# Changing an antibody Fv one residue at a time against ribonuclease VapC

The target is ribonuclease VapC from Planctomycetota.

Target sequence: MAGMLLDTNHLSAAINPVSRLRERLYQARRSGIRLGTCVPVLCELEAGIQSSKREASYRQQLKHLFKHVRLWPLDPEVARAYGGVWLDLKKKGRVLSQVDLMLAALAKLKNLTILTNDKDFAALPDIRTENWLS

Starting Fv, numbered sequentially along each chain: VH: EVQLLESGPGLVKPSQTLSLTCTVSGGSSSFYRYFWSWIRQHPGKGLEWIGYIFNSDGTIYNPSLKSRVAMSVDTSKNQFSLTLSSVTAADTAVYYCARSRQFQDYLDIWGQGTLVTVSS VL: DIQMTQSPSSLSASVGDRVTIACRASQSIDIFLNWYQQKPGKAPKLLIYAASDLHSGVPSRFSGSGSGTDFTLTISSVRPEDFATYFCQQSNSYPWTFGQGTKVDIK

This is the structural model for those sequences.
């Protein structure tokens, strides 16, 4: 069963009313694709939402979205996977943000595809990525 | 620090298409979670918001220009672009690109502007 | 479209004067009113957003107030670098619209 893990850019686009991503996500869910994200991604989004004068509107959009998107916590098992991903990138002389590293670790552990526009994920060829914002 | 720079021809003939590119430099390469606007300022007059593109996913255009305007993003070049078709002398203006953060309702960074003159 | 009308269109002030610029919206824009400063040959620069919030790096002599349809930009004690044109802009509704500008000249 296919599963997709939204990065911060995809999660933030999904709550923006001008974005077409939200309809695409709902169509994918109806066709049997599991949708998720993780707490570190939500942390990045919370800083943006709480700074907004339109916070209540964004919170309503986010509440609706999480009826269809699973929110994964990070646990010690993900932390172990993170170490492996970090070392692999270090050996290749490549970097990802800490949130993107956590996302990669979760995706590797749970065998999920990452929805991302960040081409730096190409340094991890064992992790599948797709860009739904292009 | 993020900087925006407009580029394109300074002179365009009537009935042609005006094409401008805004190059984003500095700061992180996070091109997403921003609204990328074009604004123009007619000689001796006020500012007119032309529209924006969000990521490369959605656009809103000023209704006064909607039939003639298109915007696009090239994330591989850190650029976003404006085309305005069928120009007339009324389209002579200084054109600015500008940025808004997704959760903010203001234009926090502007380019320096480029003058476009529509003349025979 | 929401029309934004500034008053006065121009004013003259001496260094140290208190300057007040009004901006009126043709319908309620809640607090979604921004102020920009523009010097000749330069791009506009954000001063105030959300009617009253001071943008980072902007001197505290600038302040904004208002909600709904009536808004005010105040410069408590004008300095030489404040002689410029000021624009209000609403971001409540699309299209985003600007006031016609208020030119502040040295007396």
């Amino acid at each position: 069963m296919a599963g997709m893990l939204l990065d911060t850019n995809h999660l933030s686009a999904a709550i923006n009313p001008v974005s077409r991503l939200r309809e695409r996500l709902y169509q994918a869910r109806r066709s049997g694709i599991r949708l998720g994200t993780c707490v570190p991604v939500l942390c990045e989004l919370e800083a943006g939402i709480q700074s907004s004068k339109r916070e209540a509107s964004y919170r309503q959009q986010l509440k609706h979205l999480f009826k269809h998107v699973r929110l994964w916590p990070l646990d010690p098992e993900v932390a172990r996977a993170y170490g492996g991903v970090w070392l692999d990138l270090k050996k290749k002389g490549r970097v990802l943000s800490q949130v993107d590293l956590m996302l990669a670790a979760l995706a590797k552990l749970k065998n999920l595809t990452i929805l991302t526009n960040d081409k730096d994920f190409a340094a991890l060829p064992d992790i599948r990525t797709e860009n739904w914002l292009s | 620090e993020v900087q925006l720079l407009e580029s394109g021809p300074g002179l365009v003939k009537p009935s042609q298409t005006l094409s401008l590119t805004c190059t984003v430099s500095g700061g992180s390469s996070s091109f997403y979670r921003y609204f990328w606007s074009w604004i123009r300022q007619h000689p001796g007059k006020g500012l007119e918001w032309i529209g924006y593109i969000f990521n490369s996913d959605g656009t809103i255009y000023n209704p006064s220009l909607k039939s003639r305007v298109a915007m696009s993003v090239d994330t591989s070049k850190n650029q976003f672009s404006l085309t305005l078709s069928s120009v007339t002398a009324a389209d002579t203006a200084v054109y600015y690109c500008a940025r808004s953060r997704q959760f903010q309702d203001y234009l926090d960074i502007w380019g320096q502007g480029t003058l476009v003159t529509v003349s025979s | 479209d929401i029309q934004m009308t500034q008053s006065p269109s121009s004013l003259s002030a001496s260094v140290g004067d208190r300057v007040t610029i009004a901006c009126r919206a043709s319908q309620s824009i809640d607090i979604f009113l921004n102020w920009y400063q523009q010097k000749p040959g330069k791009a506009p620069k954000l001063l105030i957003y959300a009617a009253s919030d001071l943008h980072s790096g902007v001197p505290s002599r600038f302040s904004g107030s208002g909600s709904g349809t009536d808004f005010t930009l105040t410069i408590s004690s004008v300095r030489p670098e404040d002689f410029a044109t000021y624009f209000c802009q609403q971001s409540n509704s699309y299209p985003w619209t600007f006031g016609q500008g208020t030119k502040v000249d040295i007396k």

All structures and outcomes here were computed, not measured.

## Step 1: VH D105Y

VH Asp105, in CDR-H3, lay against the target's Arg54 and formed a salt bridge with it. The D105Y variant was predicted to be a far weaker binder than the running best, the starting Fv, and was set aside.

No reliable bound arrangement emerged. Tyrosine is bulky and neutral, so the missing charge, the added size or both may have been responsible.

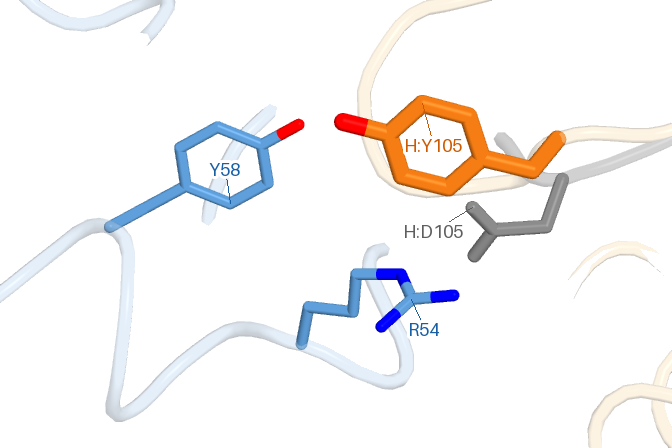
VH D105Y near target Arg54 and Tyr58, with the variant overlaid on the earlier design's pose; in close-ups the old side chain is gray, the new one orange and target residues blue. Here and below, any dashes link polar atoms that lie close in one sampled model; only those that persist from model to model count as bonds in the text.

## Step 2: VL F32D

VL Phe32, in CDR-L1, rested against Lys53 and Arg54 in a target loop. Judged against the running best, the F32D variant's modelled hold on the target was much looser.

The variant could not be placed with confidence. An acid might seem a natural partner for these basic residues, but their long side chains also offer surface for an aromatic ring to cover. Short, polar aspartate probably could not replace that packing.

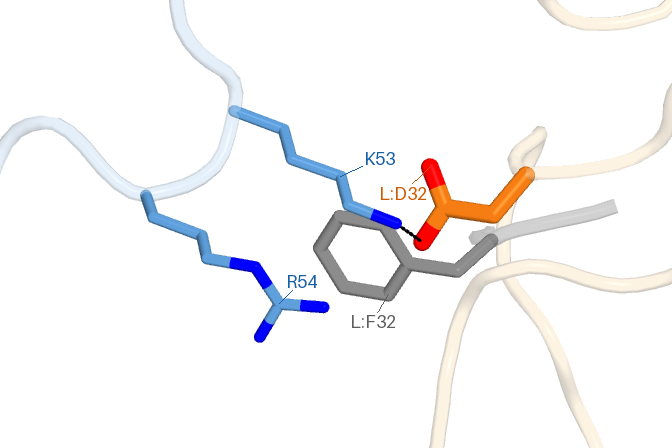
VL F32D beside target Lys53 and Arg54.

## Step 3: VH Q102P

VH Gln102, in CDR-H3, sat against target Ser12 and hydrogen-bonded to its side chain and backbone, while its own backbone bonded to target Tyr58. The Q102P variant was expected to bind less avidly than the running best.

Proline made no consistent contact with the target. VH Arg33 left Ser12 and gained a salt bridge to target Glu44, and VH Phe103 picked up contact with Ser12. These shifts apparently could not compensate for a residue that has no hydrogen-bond donor and constrains the loop.

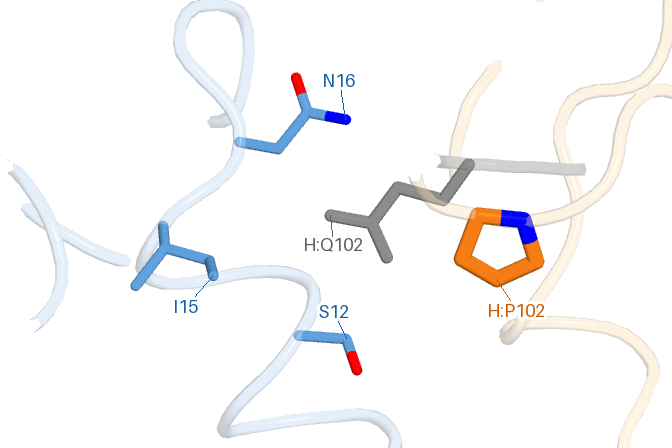
VH Q102P with target Ser12, Ile15 and Asn16.

## Step 4: VH F103V

VH Phe103, in CDR-H3, nestled among the target's helical residues Ile15, Leu45, Gly48, Ile49 and Tyr58, and its backbone hydrogen-bonded to target Ser52. In the predictions, F103V appeared to compromise binding severely.

The modelling gave no trustworthy complex. Valine is hydrophobic but short and branched, and plausibly could not fill the space the ring had occupied.

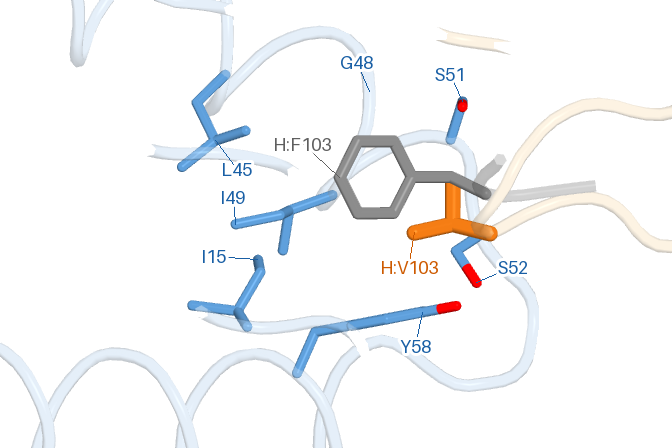
VH F103V, overlaid on the earlier design's pose, among target Ile15, Leu45, Gly48, Ile49, Ser51, Ser52 and Tyr58.

## Step 5: VH F103E

This change put an acid in place of the same ring, in its largely nonpolar pocket. Relative to the running best, computed binding deteriorated with F103E, though less than with valine.

Glu103 kept the backbone bond to target Ser52 and still touched Gly48 and Tyr58, but lost Ile15, Leu45 and Ile49. Losing that hydrophobic packing was the likely cost. The contacts did not explain why glutamate fared better than valine.

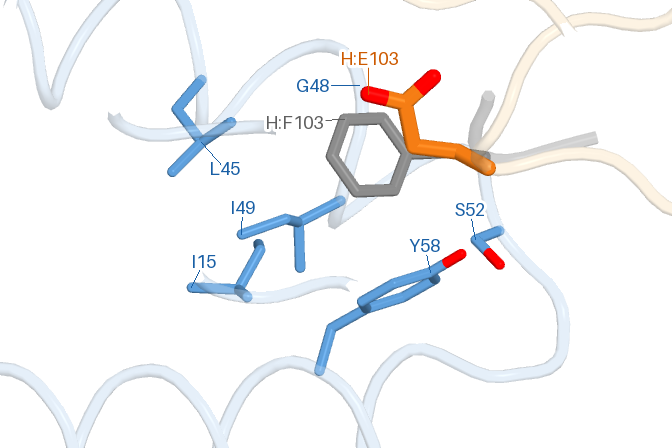
VH F103E among target Ile15, Leu45, Gly48, Ile49, Ser52 and Tyr58.

## Step 6: VH D105Q

VH Asp105, the salt-bridge partner of target Arg54, became glutamine. Checked in silico, D105Q looked like a major downgrade.

Again, the binding position was uncertain. Glutamine is polar and less bulky than tyrosine, so the similar result pointed toward the lost negative charge.

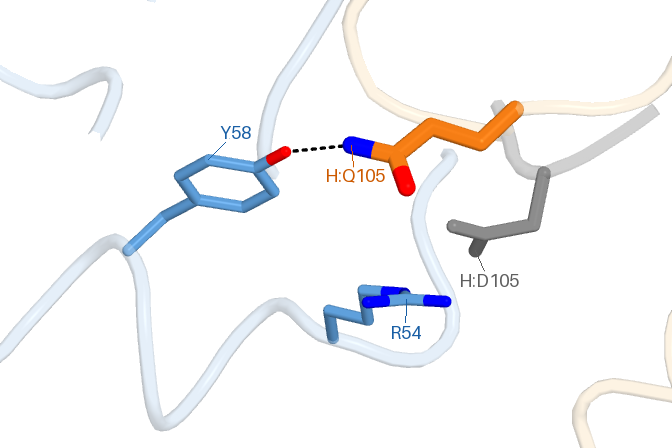
VH D105Q near target Arg54 and Tyr58.

## Step 7: VH Q102H

Histidine replaced VH Gln102, which hydrogen-bonded to target Ser12 and Tyr58. The Q102H variant was predicted to be a weaker binder than the running best.

His102 still touched Ser12 but made none of those hydrogen bonds. VH Arg33 again traded Ser12 for Glu44, and VH Asn55 settled against target Leu133. Together with proline, this suggested that the position depended on hydrogen bonds that flexible glutamine was well shaped to make.

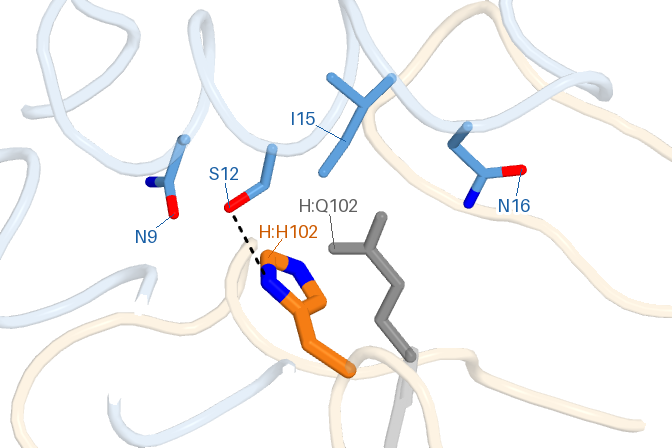
VH Q102H with target Asn9, Ser12, Ile15 and Asn16.

## Step 8: VH N55K

VH Asn55, in CDR-H2, only grazed target Ala13 and Leu133. Against the running best, the N55K variant's computed hold was looser.

Lys55 merely brushed Leu133 and Ser134. VH Gln102 gained a hydrogen bond to target Asn16, but VH Ser56 lost its bond to the Leu133 backbone, and VH Arg33 and Phe54 slipped off Ser12 and Ser19, respectively. Lysine may have unsettled its neighbours while finding no partner for its charge.

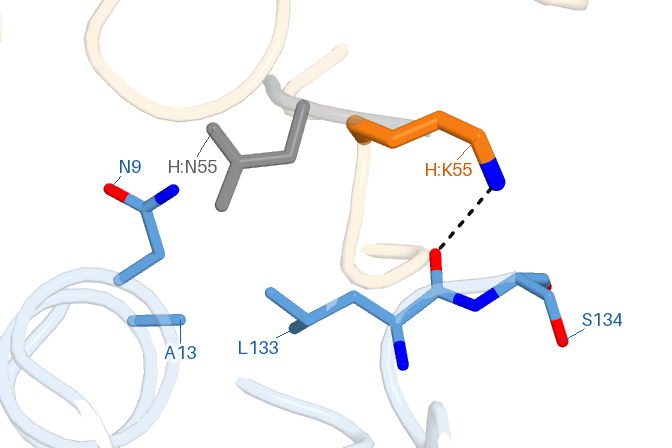
VH N55K near target Asn9, Ala13, Leu133 and Ser134.

## Step 9: VL A50W

VL Ala50, in CDR-L2, touched target Lys53. The A50W variant was expected to bind about as well as the running best, and was not kept.

Tryptophan likewise lay against Lys53 and reached no new partner. Elsewhere, gains such as VH Asp57 contacting target Arg20 and Leu133 came with losses such as VH Asp105's packing against Arg54. The site seemed to tolerate bulk without rewarding it.

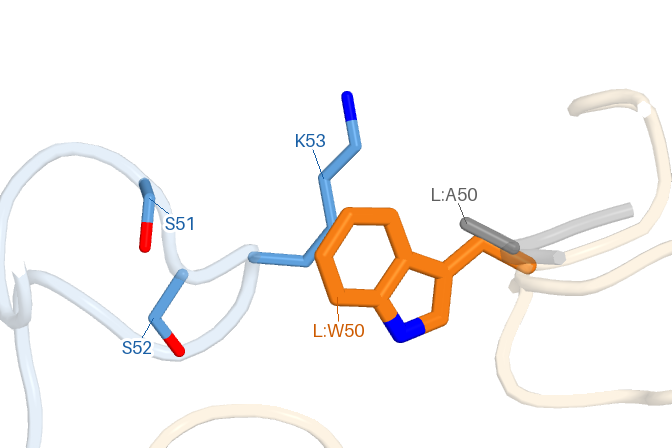
VL A50W beside target Ser51, Ser52 and Lys53.

## Step 10: VH Y32V

VH Tyr32, in CDR-H1, lay across target Asn9, Asn117 and Leu133. In the modelling, Y32V appeared to be neutral, so tyrosine stayed.

Valine retained only Asn9. Meanwhile CDR-H2 rearranged its contacts: among other shifts, VH Asn55 replaced Ser56 in bonding to the Leu133 backbone, and VH Asp57 engaged target Arg20 and Leu21. Either the ring contributed little or these shifts offset its loss.

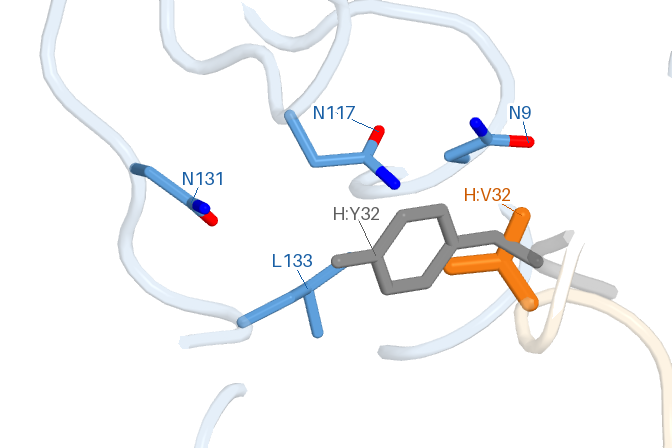
VH Y32V with target Asn9, Asn117, Asn131 and Leu133.

## Step 11: VH F54Y

VH Phe54, in CDR-H2, covered target Ala13, Asn16, Val18 and Ser19. Relative to the running best, predicted binding improved with F54Y, which became the new running best.

Tyrosine covered the same residues, and VH Gln102 lost its hydrogen bond to the Ser12 side chain. A hydroxyl may suit this partly polar patch, but no new bond appeared, so the contacts left the gain unexplained.

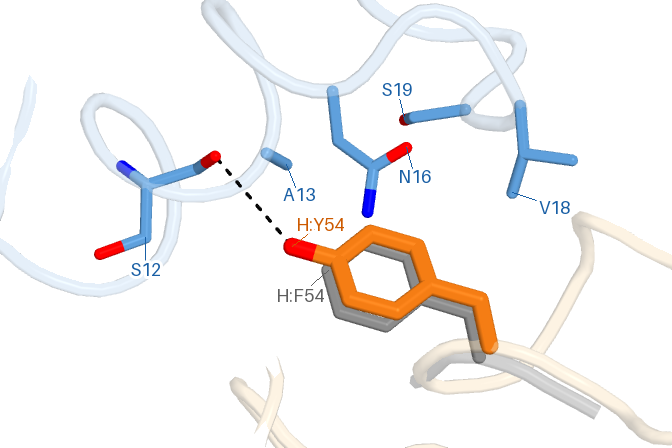
VH F54Y against target Ser12, Ala13, Asn16, Val18 and Ser19.

## Step 12: VH N55L

With Tyr54 in place, leucine replaced VH Asn55, which was only in faint contact with target Ala13 and Leu133. Checked computationally, N55L looked like an upgrade, and F54Y/N55L became the running best.

Leu55 packed against Leu133. VH Ser56 and Asp57 gained hydrogen bonds from their backbones to target Arg20, and Asp57 also bonded to the Leu21 backbone. VH Tyr52 and Tyr54 lost contact with Val18, and Tyr54 with Ser19. A nonpolar partner for Leu133, which neither asparagine nor lysine offered, probably helped seat CDR-H2 more favorably.

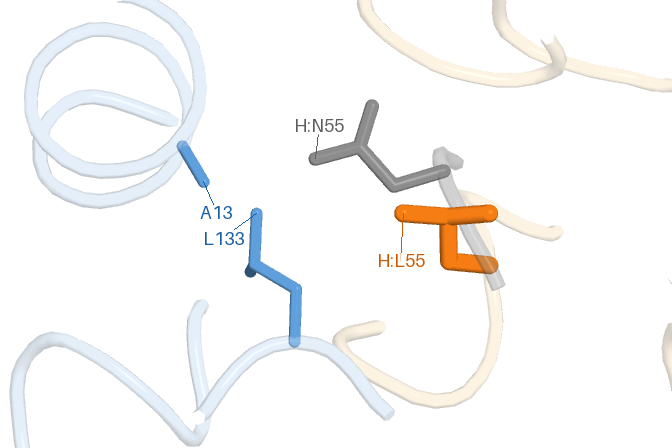
VH N55L with target Ala13 and Leu133.

## Step 13: VH S29V

VH Ser29, in CDR-H1, had no lasting contact with the target. The S29V variant was predicted to be a weaker binder than the running best, and was dropped.

Valine made no lasting contact either. However, VH Tyr32 shifted from target Asn117 toward Thr8 and Ser12, and VH Asp57 lost its backbone bond with Arg20. The effect was presumably indirect, perhaps through the shape of CDR-H1.

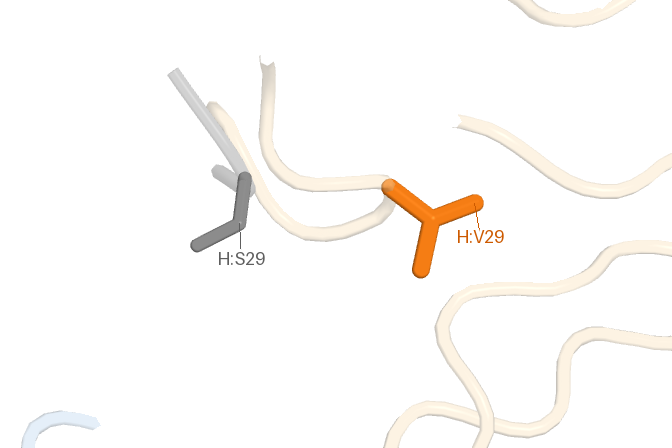
VH S29V, with the old binder overlaid on the new pose and no target residue close enough to draw.

## Step 14: VH D105T

VH Asp105, still paired with target Arg54, became threonine. Judged against the running best, the D105T variant's modelled hold was far looser.

No dependable pose was found. Threonine is close to aspartate in size, so with large, medium and small neutral residues all faring badly, the salt bridge was the likeliest missing ingredient.

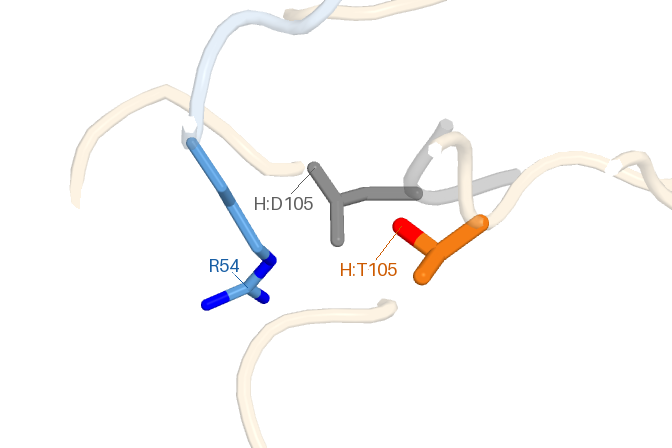
VH D105T beside target Arg54.

## Step 15: VH F103L

Leucine replaced VH Phe103 in the pocket lined by target Ile15, Leu45, Gly48, Ile49 and Tyr58. The F103L variant was expected to bind much less avidly than the running best.

Its placement on the target was unresolved. Since leucine and valine both did worse than glutamate, hydrophobicity alone seemed insufficient. The size and flat shape of the ring, which all three lacked, probably mattered.

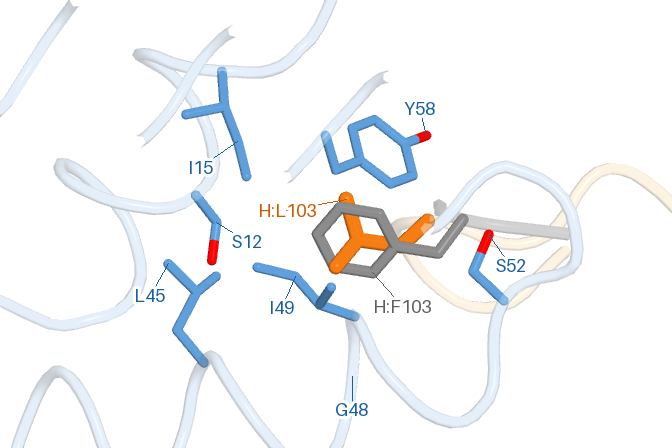
VH F103L among target Ser12, Ile15, Leu45, Gly48, Ile49, Ser52 and Tyr58.

## The resulting design

The best design overall was VH F54Y/N55L. It had a confidently modelled interface and was predicted to bind far better than the starting Fv.

Final sequence: VH: EVQLLESGPGLVKPSQTLSLTCTVSGGSSSFYRYFWSWIRQHPGKGLEWIGYIYLSDGTIYNPSLKSRVAMSVDTSKNQFSLTLSSVTAADTAVYYCARSRQFQDYLDIWGQGTLVTVSS VL: DIQMTQSPSSLSASVGDRVTIACRASQSIDIFLNWYQQKPGKAPKLLIYAASDLHSGVPSRFSGSGSGTDFTLTISSVRPEDFATYFCQQSNSYPWTFGQGTKVDIK

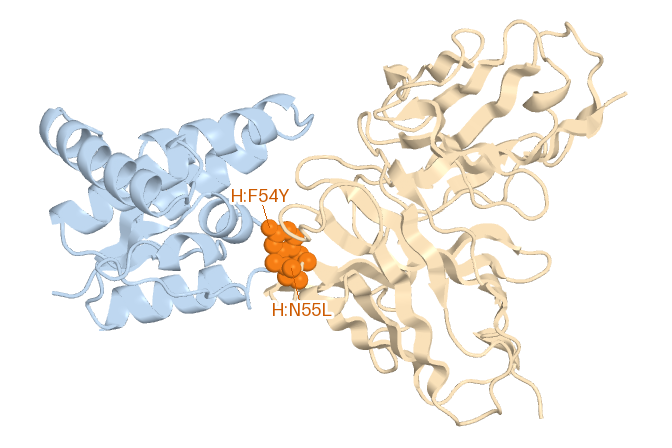
The whole final complex, with the target pale blue, the binder pale orange and side chains that differ from the start shown as orange spheres.

## What this target wants from a binder

The predictions favored preserving CDR-H3: phenylalanine at VH 103 for the target's pocket between Ile15, Leu45, Ile49 and Tyr58, aspartate at VH 105 for Arg54, and glutamine at VH 102 for hydrogen bonding around Ser12. They also favored the aromatic ring of VL Phe32 against Lys53 and Arg54.

The predicted gains lay in CDR-H2, with tyrosine at VH 54 beside target Ala13 and leucine at VH 55 against Leu133. Neighbouring VH Ser56 and Asp57 hydrogen-bonded along the target's Ser19 to Leu21 stretch, though neither was varied. VH 32 and VL 50 each tolerated a large change in size without benefit.

The predictions argued against neutral residues at VH 105, non-aromatic replacements at VH 103, proline or histidine at VH 102, aspartate at VL 32 and lysine at VH 55. They also disfavored valine at VH 29, a reminder that a residue need not touch the target to matter.